# Shaping a minibinder against a peptidase A2 domain

The starting design is a 75-residue minibinder that lays a loop and two helices against its target, a peptidase A2 domain-containing protein, of which this sequence may be one domain.

Target: MILFRYKKEEGESGSIVKRPVADVFLKSIDGPWIEFHPYIDSGADLTMIPLSLGKLLGFKKRDGKIKRIGGISGSAPVIFVRGQIKIGDYQFSIRLAWCQTENVPPLLGRADIFDQFDIIFKQTEELILFEKRKLKQA

Starting binder: QEYYIPSSDRIFFRQAYIDVLLIIRDYAKEKKDKKLQRKLYRKVSKIQSRYLNNGGSLEDFKRDLDNLLDKNISQ

A model of the two together, with the target as the first chain:
């Protein structure tokens, strides 16, 4: 069982807000694990990383086709790649949305992760539990 | 241990961490010294962990990272 604590942050008005953050690592191509502290977001399909983090991990623009996710004020270019994540002692491959811009929230999304863990949010206790799911034996 | 940083500063803490690691990687690649890269990555991680666990200002975090670079990397 892996335990994370809510991170308390000072909001705009000076009030304290509590945010569900997973303290995890992403593997760089040259070997080192890079700290990554995303918000845990069950509403996000994919784990999302900013441009500089993807560069640090060793991703190149040629690793995929740029897709644009459009909006009224513009669109954000994204390259879909695969990376290695470490959550607790578990290491496994995940899909990543590599944003080609810097001003994006770091998100831990559902793909390749929510099938590996049951995630229990105990906000009153300021705890998040990641319970590893057993692989199906059949 | 409570963790306090301003919500508006969270992206900038992340950017400073990543930027310093990129500088170290490029320097270590130029010097062909992967051991230095790993050593300095561990030192940066210790600094970040202190701020993530204990809080602090973005200005102080950047100063601590700049000091690490100044001690270890030719400018």
């Amino acid at each position: 069982m892996i335990l994370f604590r809510y991170k308390k942050e000072e909001g705009e008005s000076g009030s304290i807000v509590k945010r569900p953050v997973a303290d995890v690592f992403l593997k760089s191509i040259d070997g080192p694990w890079i700290e990554f502290h995303p918000y845990i977001d069950s509403g996000a399909d994919l784990t999302m990383i900013p441009l500089s983090l993807g560069k640090l991990l060793g991703f190149k623009k040629r690793d995929g086709k740029i897709k644009r996710i459009g909006g009224i004020s513009g669109s954000a270019p994204v390259i879909f790649v695969r990376g290695q994540i470490k959550i607790g002692d578990y290491q496994f491959s995940i899909r990543l949305a590599w944003c080609q811009t810097e001003n994006v929230p770091p998100l831990l999304g559902r793909a390749d992760i929510f099938d590996q863990f049951d995630i229990i949010f105990k906000q009153t206790e300021e705890l998040i539990l990641f319970e590893k799911r057993k692989l199906k034996q059949a | 241990q409570e963790y306090y940083i301003p919500s508006s500063d969270r992206i900038f803490f992340r950017q400073a961490y990543i930027d310093v690691l990129l500088i170290i990687r490029d320097y270590a690649k130029e010097k062909k010294d992967k051991k230095l890269q790993r050593k300095l990555y561990r030192k940066v991680s210790k600094i970040q962990s202190r701020y993530l666990n204990n809080g602090g200002s973005l200005e102080d975090f950047k100063r601590d990272l700049d000091n690490l670079l100044d001690k270890n990397i030719s400018q």

All structures and binding effects here are computed, not measured, and may be mistaken.

The binder's opening loop runs beside target Lys8 to Glu10. Its first helix reaches from target Glu9 to the short target helix bearing Leu53 and Leu56, while its second follows target Pro32 to His37. Below, residues belong to the binder unless marked as the target's.

## The first helix and the loop leading into it

Problem: Ile11 rests on target Asn103, and Leu21 on target Ile34 and Leu56. What are Ile11Asn and Leu21Arg, both in the first helix, together likely to do to binding?

Solution: Likely diminish it greatly. No reliable bound arrangement emerges. Replacing hydrophobic contacts with polar and charged groups is probably costly, though the blame cannot be divided between the mutations.

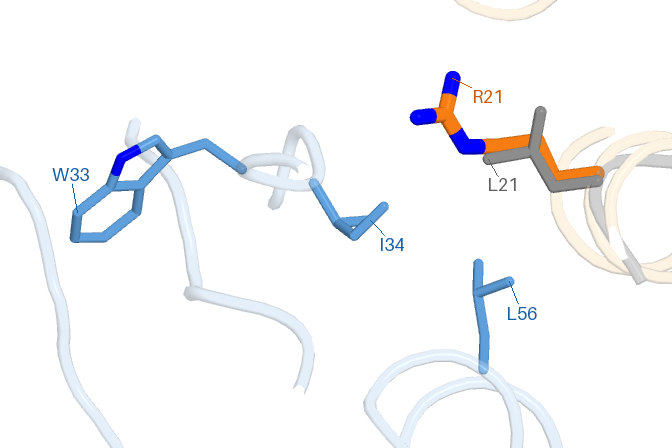
Leu21Arg near target Trp33, Ile34 and Leu56, with the old side chain gray, the new one orange and target residues blue. Only one of the repeated predictions is pictured each time, with dashes for its possible hydrogen bonds; a bond that most other predictions lack is treated as absent in the text.

Problem: Tyr4, in the loop, lies against target Lys8 and Ile16. Should Tyr4Leu be avoided?

Solution: Not necessarily; it is predicted to be neutral. Leucine keeps both contacts and adds target Glu9, suggesting that the ring is dispensable. The starting design stays.

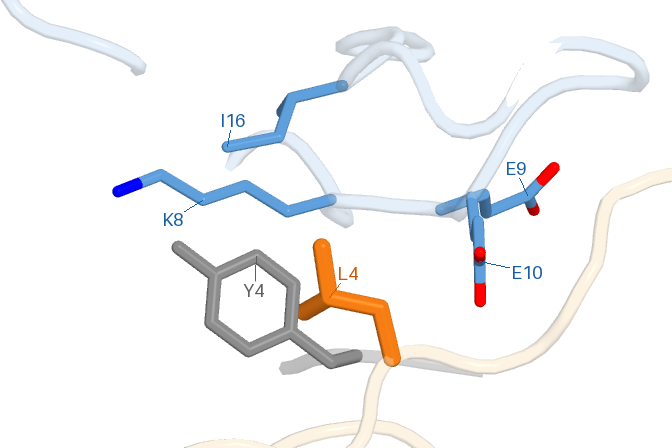
Tyr4Leu beside target Lys8, Glu9 and Ile16.

Problem: In the first helix, Arg10 forms a salt bridge with target Glu9 and a hydrogen bond with target Tyr39. Arg14 touches target Pro50 and hydrogen-bonds to the target backbone at Glu102 and Val104. Does Arg10Tyr with Arg14Phe favour or disfavour binding?

Solution: The pair strongly disfavours predicted binding, and the mutant cannot be placed with confidence. Lost polar anchors may be responsible, but this mutant alone cannot say which.

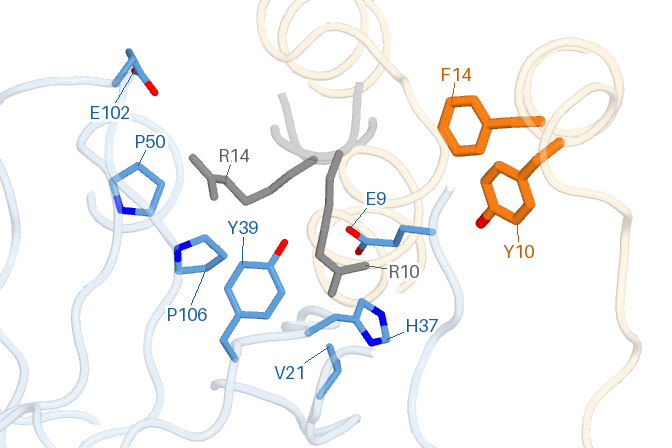
Arg10Tyr and Arg14Phe laid onto the earlier pose, near target Glu9, Tyr39, Pro50 and Glu102.

Problem: Consider just Arg10, the partner of target Glu9 and Tyr39. What's Arg10Tyr alone likely to do to binding?

Solution: Likely enhance it, and this mutant becomes the best design so far. Tyrosine still lies against target Glu9, so ring packing seems to outweigh the lost salt bridge. The comparison also points to Arg14Phe as the damaging half of the previous pair.

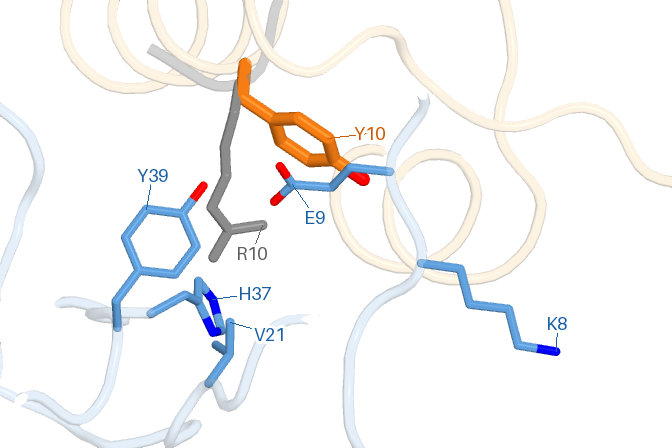
Arg10Tyr among target Glu9, His37 and Tyr39.

## Around the target's strands

Problem: Leu52, in the second helix, leans on target His37. Should Leu52Val be avoided?

Solution: Yes, predicted binding drops. Valine makes no lasting contact, perhaps because it is too short, and it also suits helices less well. Meanwhile Tyr10 leaves target Glu9 for target Pro106 and the backbone of target His37.

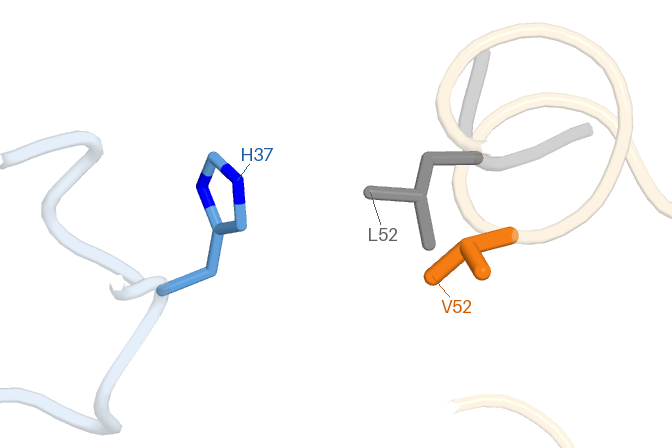
Leu52Val beside target His37.

Problem: In the loop, Tyr4 contacts target Lys8 and Ile16, while Pro6 grazes target Glu10. Does Tyr4Leu with Pro6Met favour or disfavour binding?

Solution: It is expected to do neither, and the pair is not kept. Leu4 has no stable partner this time, while Met6 reaches target Tyr39 and Pro105. A gain may be offsetting a loss.

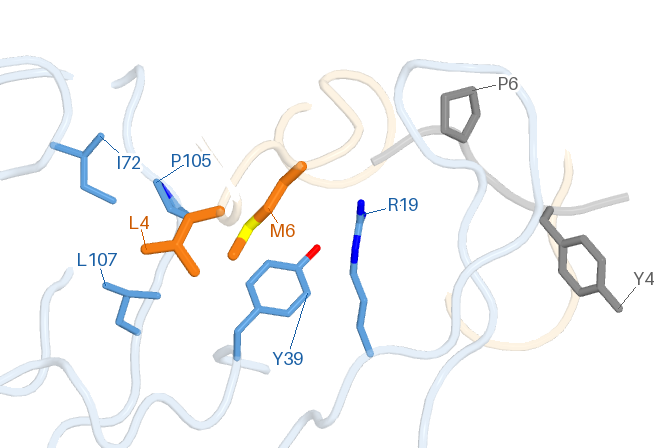
Pro6Met and Tyr4Leu near target Tyr39 and Pro105, with the old binder laid onto the new pose.

Problem: Pro6 only skims target Glu10. What's Pro6Arg likely to do to binding?

Solution: Likely nothing, so proline stays. Arginine lies along target Glu10 without forming a salt bridge. Ser7 and Tyr10 gain packing while Leu52 loses target His37, possibly an even trade.

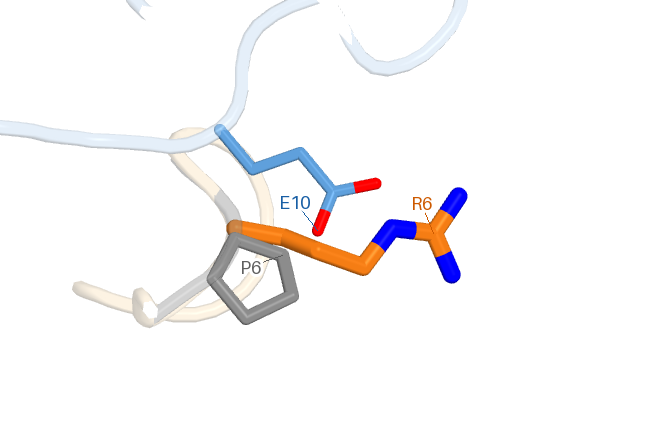
Pro6Arg beside target Glu10.

Problem: Return to Tyr4, against target Lys8 and Ile16. Should Tyr4Gln be avoided?

Solution: Yes, modelled binding falls. Glutamine holds no consistent contact. Since leucine is tolerated, this position appears to want a hydrophobic surface, which a polar amide supplies poorly.

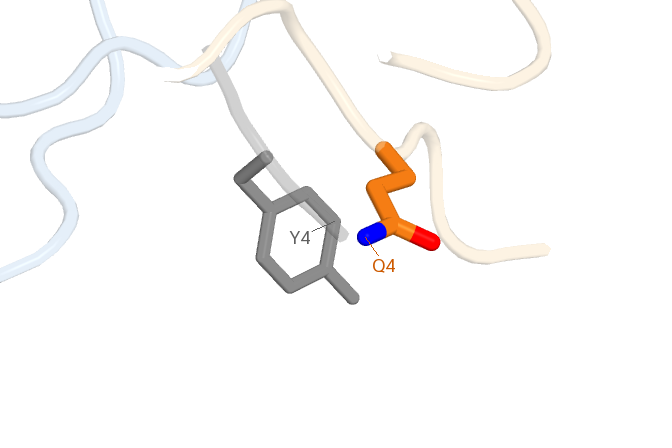
Tyr4Gln, with the old binder laid onto the new pose and no target residue near enough to draw.

## The helical face and its edges

Problem: Leu22, in the first helix, sits against target Leu56. Does Leu22Ala favour or disfavour binding?

Solution: It disfavours binding in the prediction. Alanine scarcely reaches target Leu56, so the likely cost is the hydrophobic surface that the two leucines bury together.

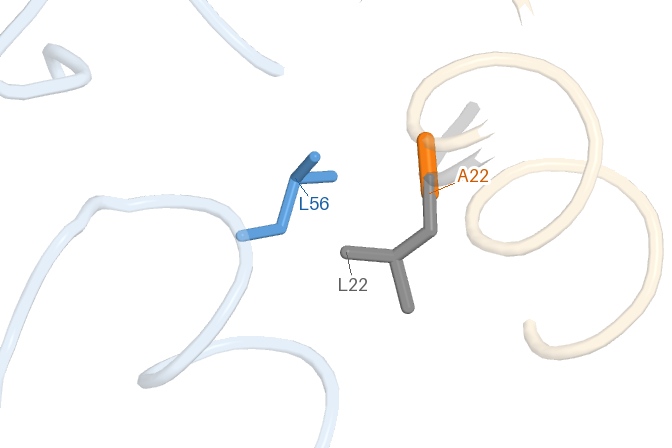
Leu22Ala opposite target Leu56.

Problem: In the best design so far, Tyr17 of the first helix only brushes target Glu35. What's Tyr17Asn likely to do to binding?

Solution: Likely diminish it. Asparagine finds no lasting partner, and the binder shifts. The ring may help seat the helix more than its light contact suggests.

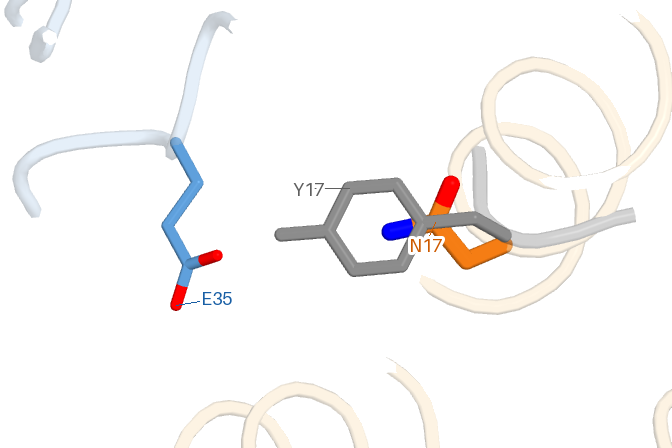
Tyr17Asn near target Glu35.

Problem: Pro6 lightly touches target Glu10, and Gln37, in the second helix, just reaches target Pro32. Should Pro6Tyr with Gln37Glu be avoided?

Solution: Yes, binding is expected to drop. Tyr6 meets target Tyr39 and Pro105, Glu37 settles on target Pro32, and the binder moves. These added contacts do not explain the loss, and neither mutation can be singled out.

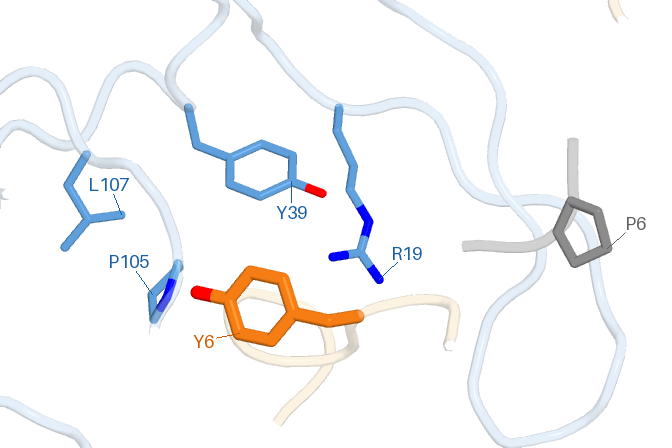
Pro6Tyr near target Tyr39 and Pro105, with the old binder laid onto the new pose.

Problem: Gln15, in the first helix, makes glancing contact with target Ser52 and Glu102. Does Gln15Met favour or disfavour binding?

Solution: It disfavours computed binding, even though methionine reaches target Pro50, Leu53 and Pro106. Perhaps glutamine better suits its polar neighbours; the new packing itself offers no explanation.

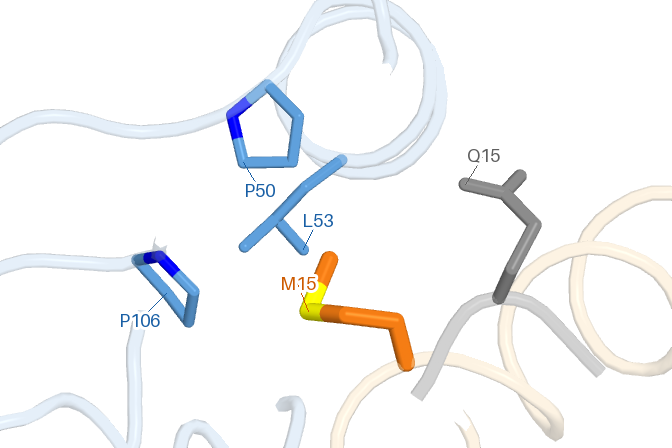
Gln15Met near target Pro50, Leu53 and Pro106, with the old binder laid onto the new pose.

## The start of the first helix

Problem: Ser7 hydrogen-bonds to target Glu9 and to the backbone of target Glu10. What's Ser7Arg likely to do to binding?

Solution: Likely weaken it. Arginine gains a salt bridge to target Glu12, but those hydrogen bonds disappear and its charge approaches target Arg19. Repulsion and the loss of serine's close fit probably outweigh the gain.

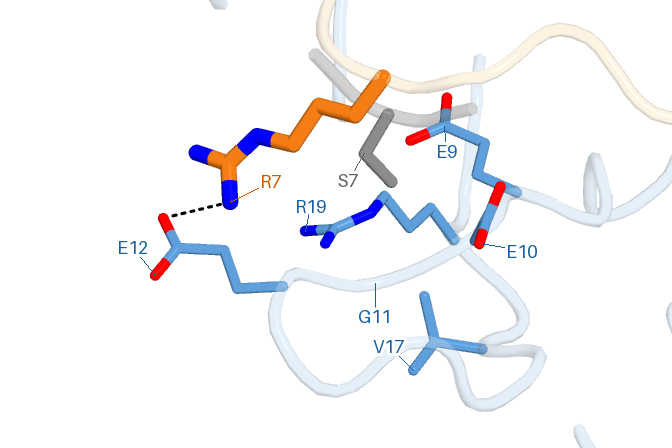
Ser7Arg among target Glu9, Glu10, Glu12 and Arg19.

Problem: Tyr10 rests against target Glu9. Should Tyr10Glu be avoided?

Solution: Yes, predicted binding drops sharply. The new carboxylate sits near target Glu9, the binder shifts, and Arg14 loses target Pro106. Repulsion is a plausible cause, since both arginine and tyrosine fare better here.

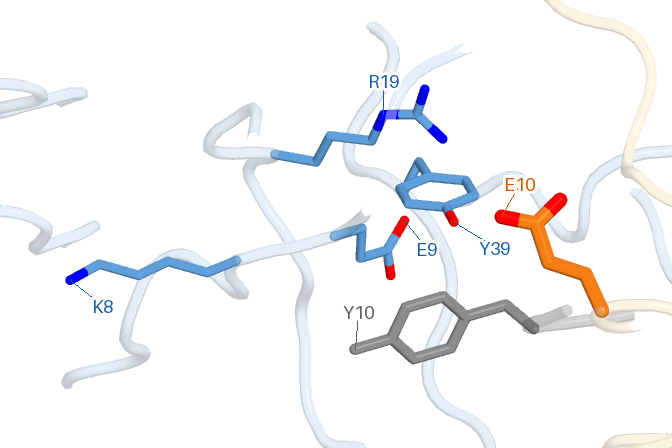
Tyr10Glu near target Lys8, Glu9, Arg19 and Tyr39.

## Across the two helices

Problem: Tyr41, in the second helix, covers target Pro32 and Ile34. Does Tyr41Ile favour or disfavour binding?

Solution: It is predicted to do neither, and tyrosine stays. Isoleucine retains only target Pro32, while Gln37 and Ser7 gain packing. The ring's reach to target Ile34 appears expendable.

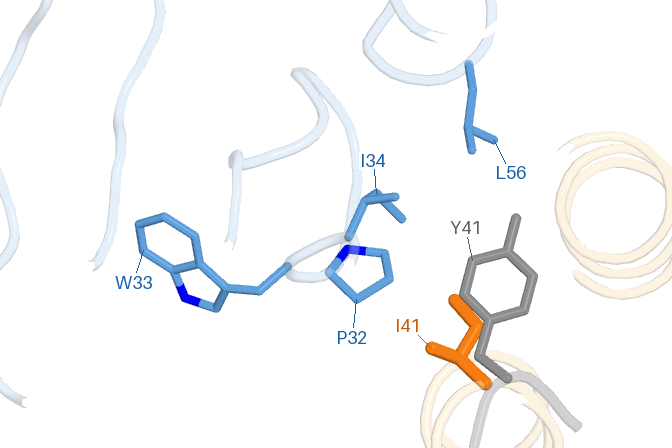
Tyr41Ile beside target Pro32 and Ile34.

Problem: Arg14 now contacts target Pro106, and Gln15 grazes target Ser52 and Glu102. What are Arg14Phe and Gln15Lys together likely to do to binding?

Solution: Likely diminish it severely. No dependable placement is found, leaving no contacts to interpret. This echoes the earlier Arg14Phe mutant, so lysine need not be the cause.

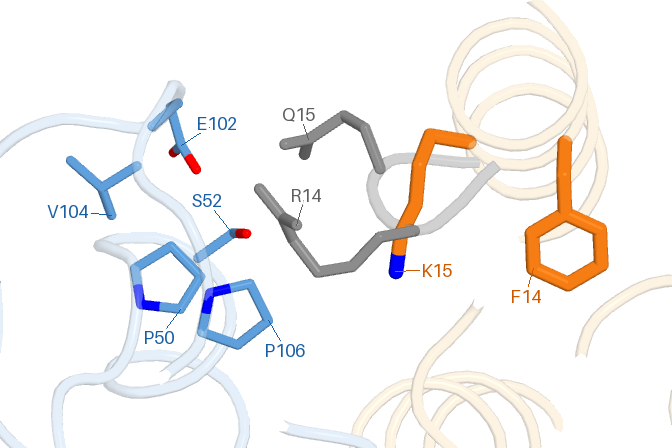
Arg14Phe and Gln15Lys laid onto the earlier pose, near target Pro50, Ser52, Glu102 and Pro106.

Problem: Tyr17 lies just within reach of target Glu35. Should Tyr17Lys be avoided?

Solution: Yes, modelled binding declines. Despite its opposite charge, lysine forms no steady pair with target Glu35. The binder shifts, and Tyr10, Arg14 and Leu52 lose contacts. As with asparagine, removing the ring seems to unsettle the wider interface.

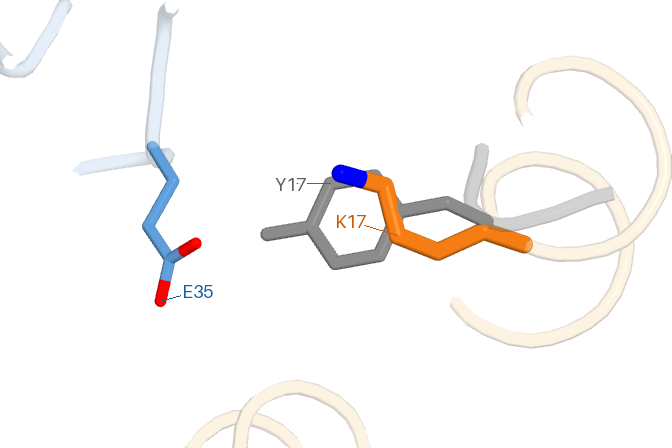
Tyr17Lys near target Glu35.

Problem: Ser49, in the second helix, has no regular contact with the target. Does Ser49Arg favour or disfavour binding?

Solution: It favours predicted binding and joins Arg10Tyr in the best design so far. Arginine lies against target Glu35 and forms a salt bridge with it, while Ser45 trades its hydrogen bond to that residue for packing. The longer side chain probably helps by reaching a charge that serine cannot.

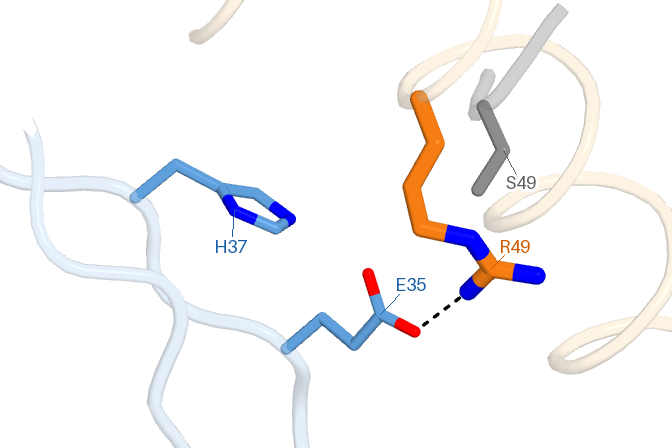
Ser49Arg beside target Glu35 and His37.

Problem: In this design, Arg14 contacts target Tyr39 and Pro106, hydrogen-bonding to the former and to the backbone of target His37. Gln37 rests on target Pro32. What are Arg14Phe and Gln37Arg together likely to do to binding?

Solution: Likely enhance it, and both are kept. Phe14 nestles among target Phe36, Pro50, Leu53 and Pro106, Arg37 stays on target Pro32, and Tyr10 takes up a hydrogen bond to the backbone of target His37. The hydrophobic pocket suits a ring, yet both earlier Phe14 mutants fare very poorly. Arg49, Arg37 or both may help seat the binder so that phenylalanine can use the pocket, but neither new mutation earns the credit alone.

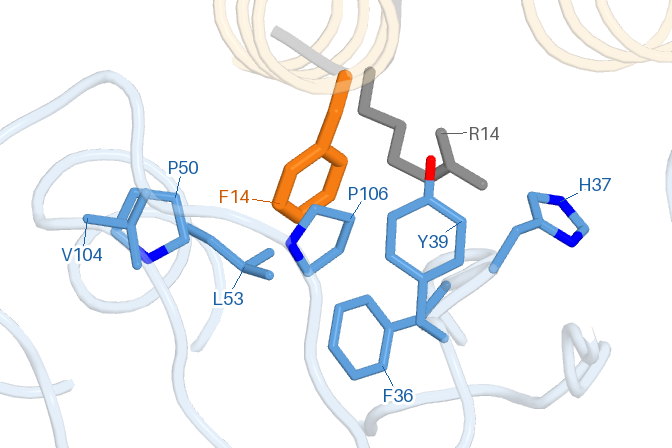
Arg14Phe among target Phe36, Pro50, Leu53 and Pro106.

## The whole interface

The best design overall carries Arg10Tyr, Arg14Phe, Gln37Arg and Ser49Arg. It is predicted to bind far better than the start, with a confidently modelled interface.

Final binder: QEYYIPSSDYIFFFQAYIDVLLIIRDYAKEKKDKKLRRKLYRKVSKIQRRYLNNGGSLEDFKRDLDNLLDKNISQ

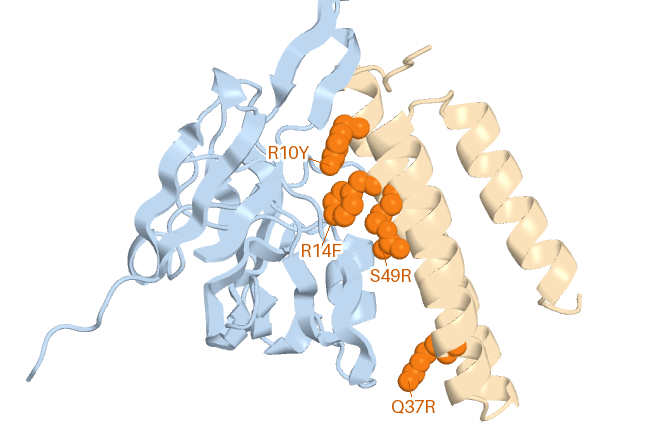
The final complex, with the target pale blue, the binder pale orange and side chains that differ from the start as orange spheres.

The predictions favour a first helix with a substantial hydrophobic face. Ile18, Leu21 and Leu22 cover the target's short helix and nearby target Ile34, while Ile11 meets target Asn103 and Pro105. Tyrosine is the preferred residue among those tried at positions 10 and 17. Phenylalanine at 14 fills a hydrophobic pocket, but is favoured only in the design that also has Arg37 and Arg49.

Around that face, the predictions favour well-placed polar groups: a small serine at 7 beside target Glu9 and Glu10, glutamine at 15 hydrogen-bonding to target Ser52 and Glu102, and arginine at 49 pairing with target Glu35. Position 4 takes tyrosine or leucine, and positions 6 and 41 allow some variation.

They disfavour a negative charge at 10, a bulky positive one at 7, methionine at 15, the polar replacements tried at 4 and 17, and shorter side chains at 22 and 52. Making 11 and 21 polar together is also predicted to be very costly, so the hydrophobic face is best kept intact.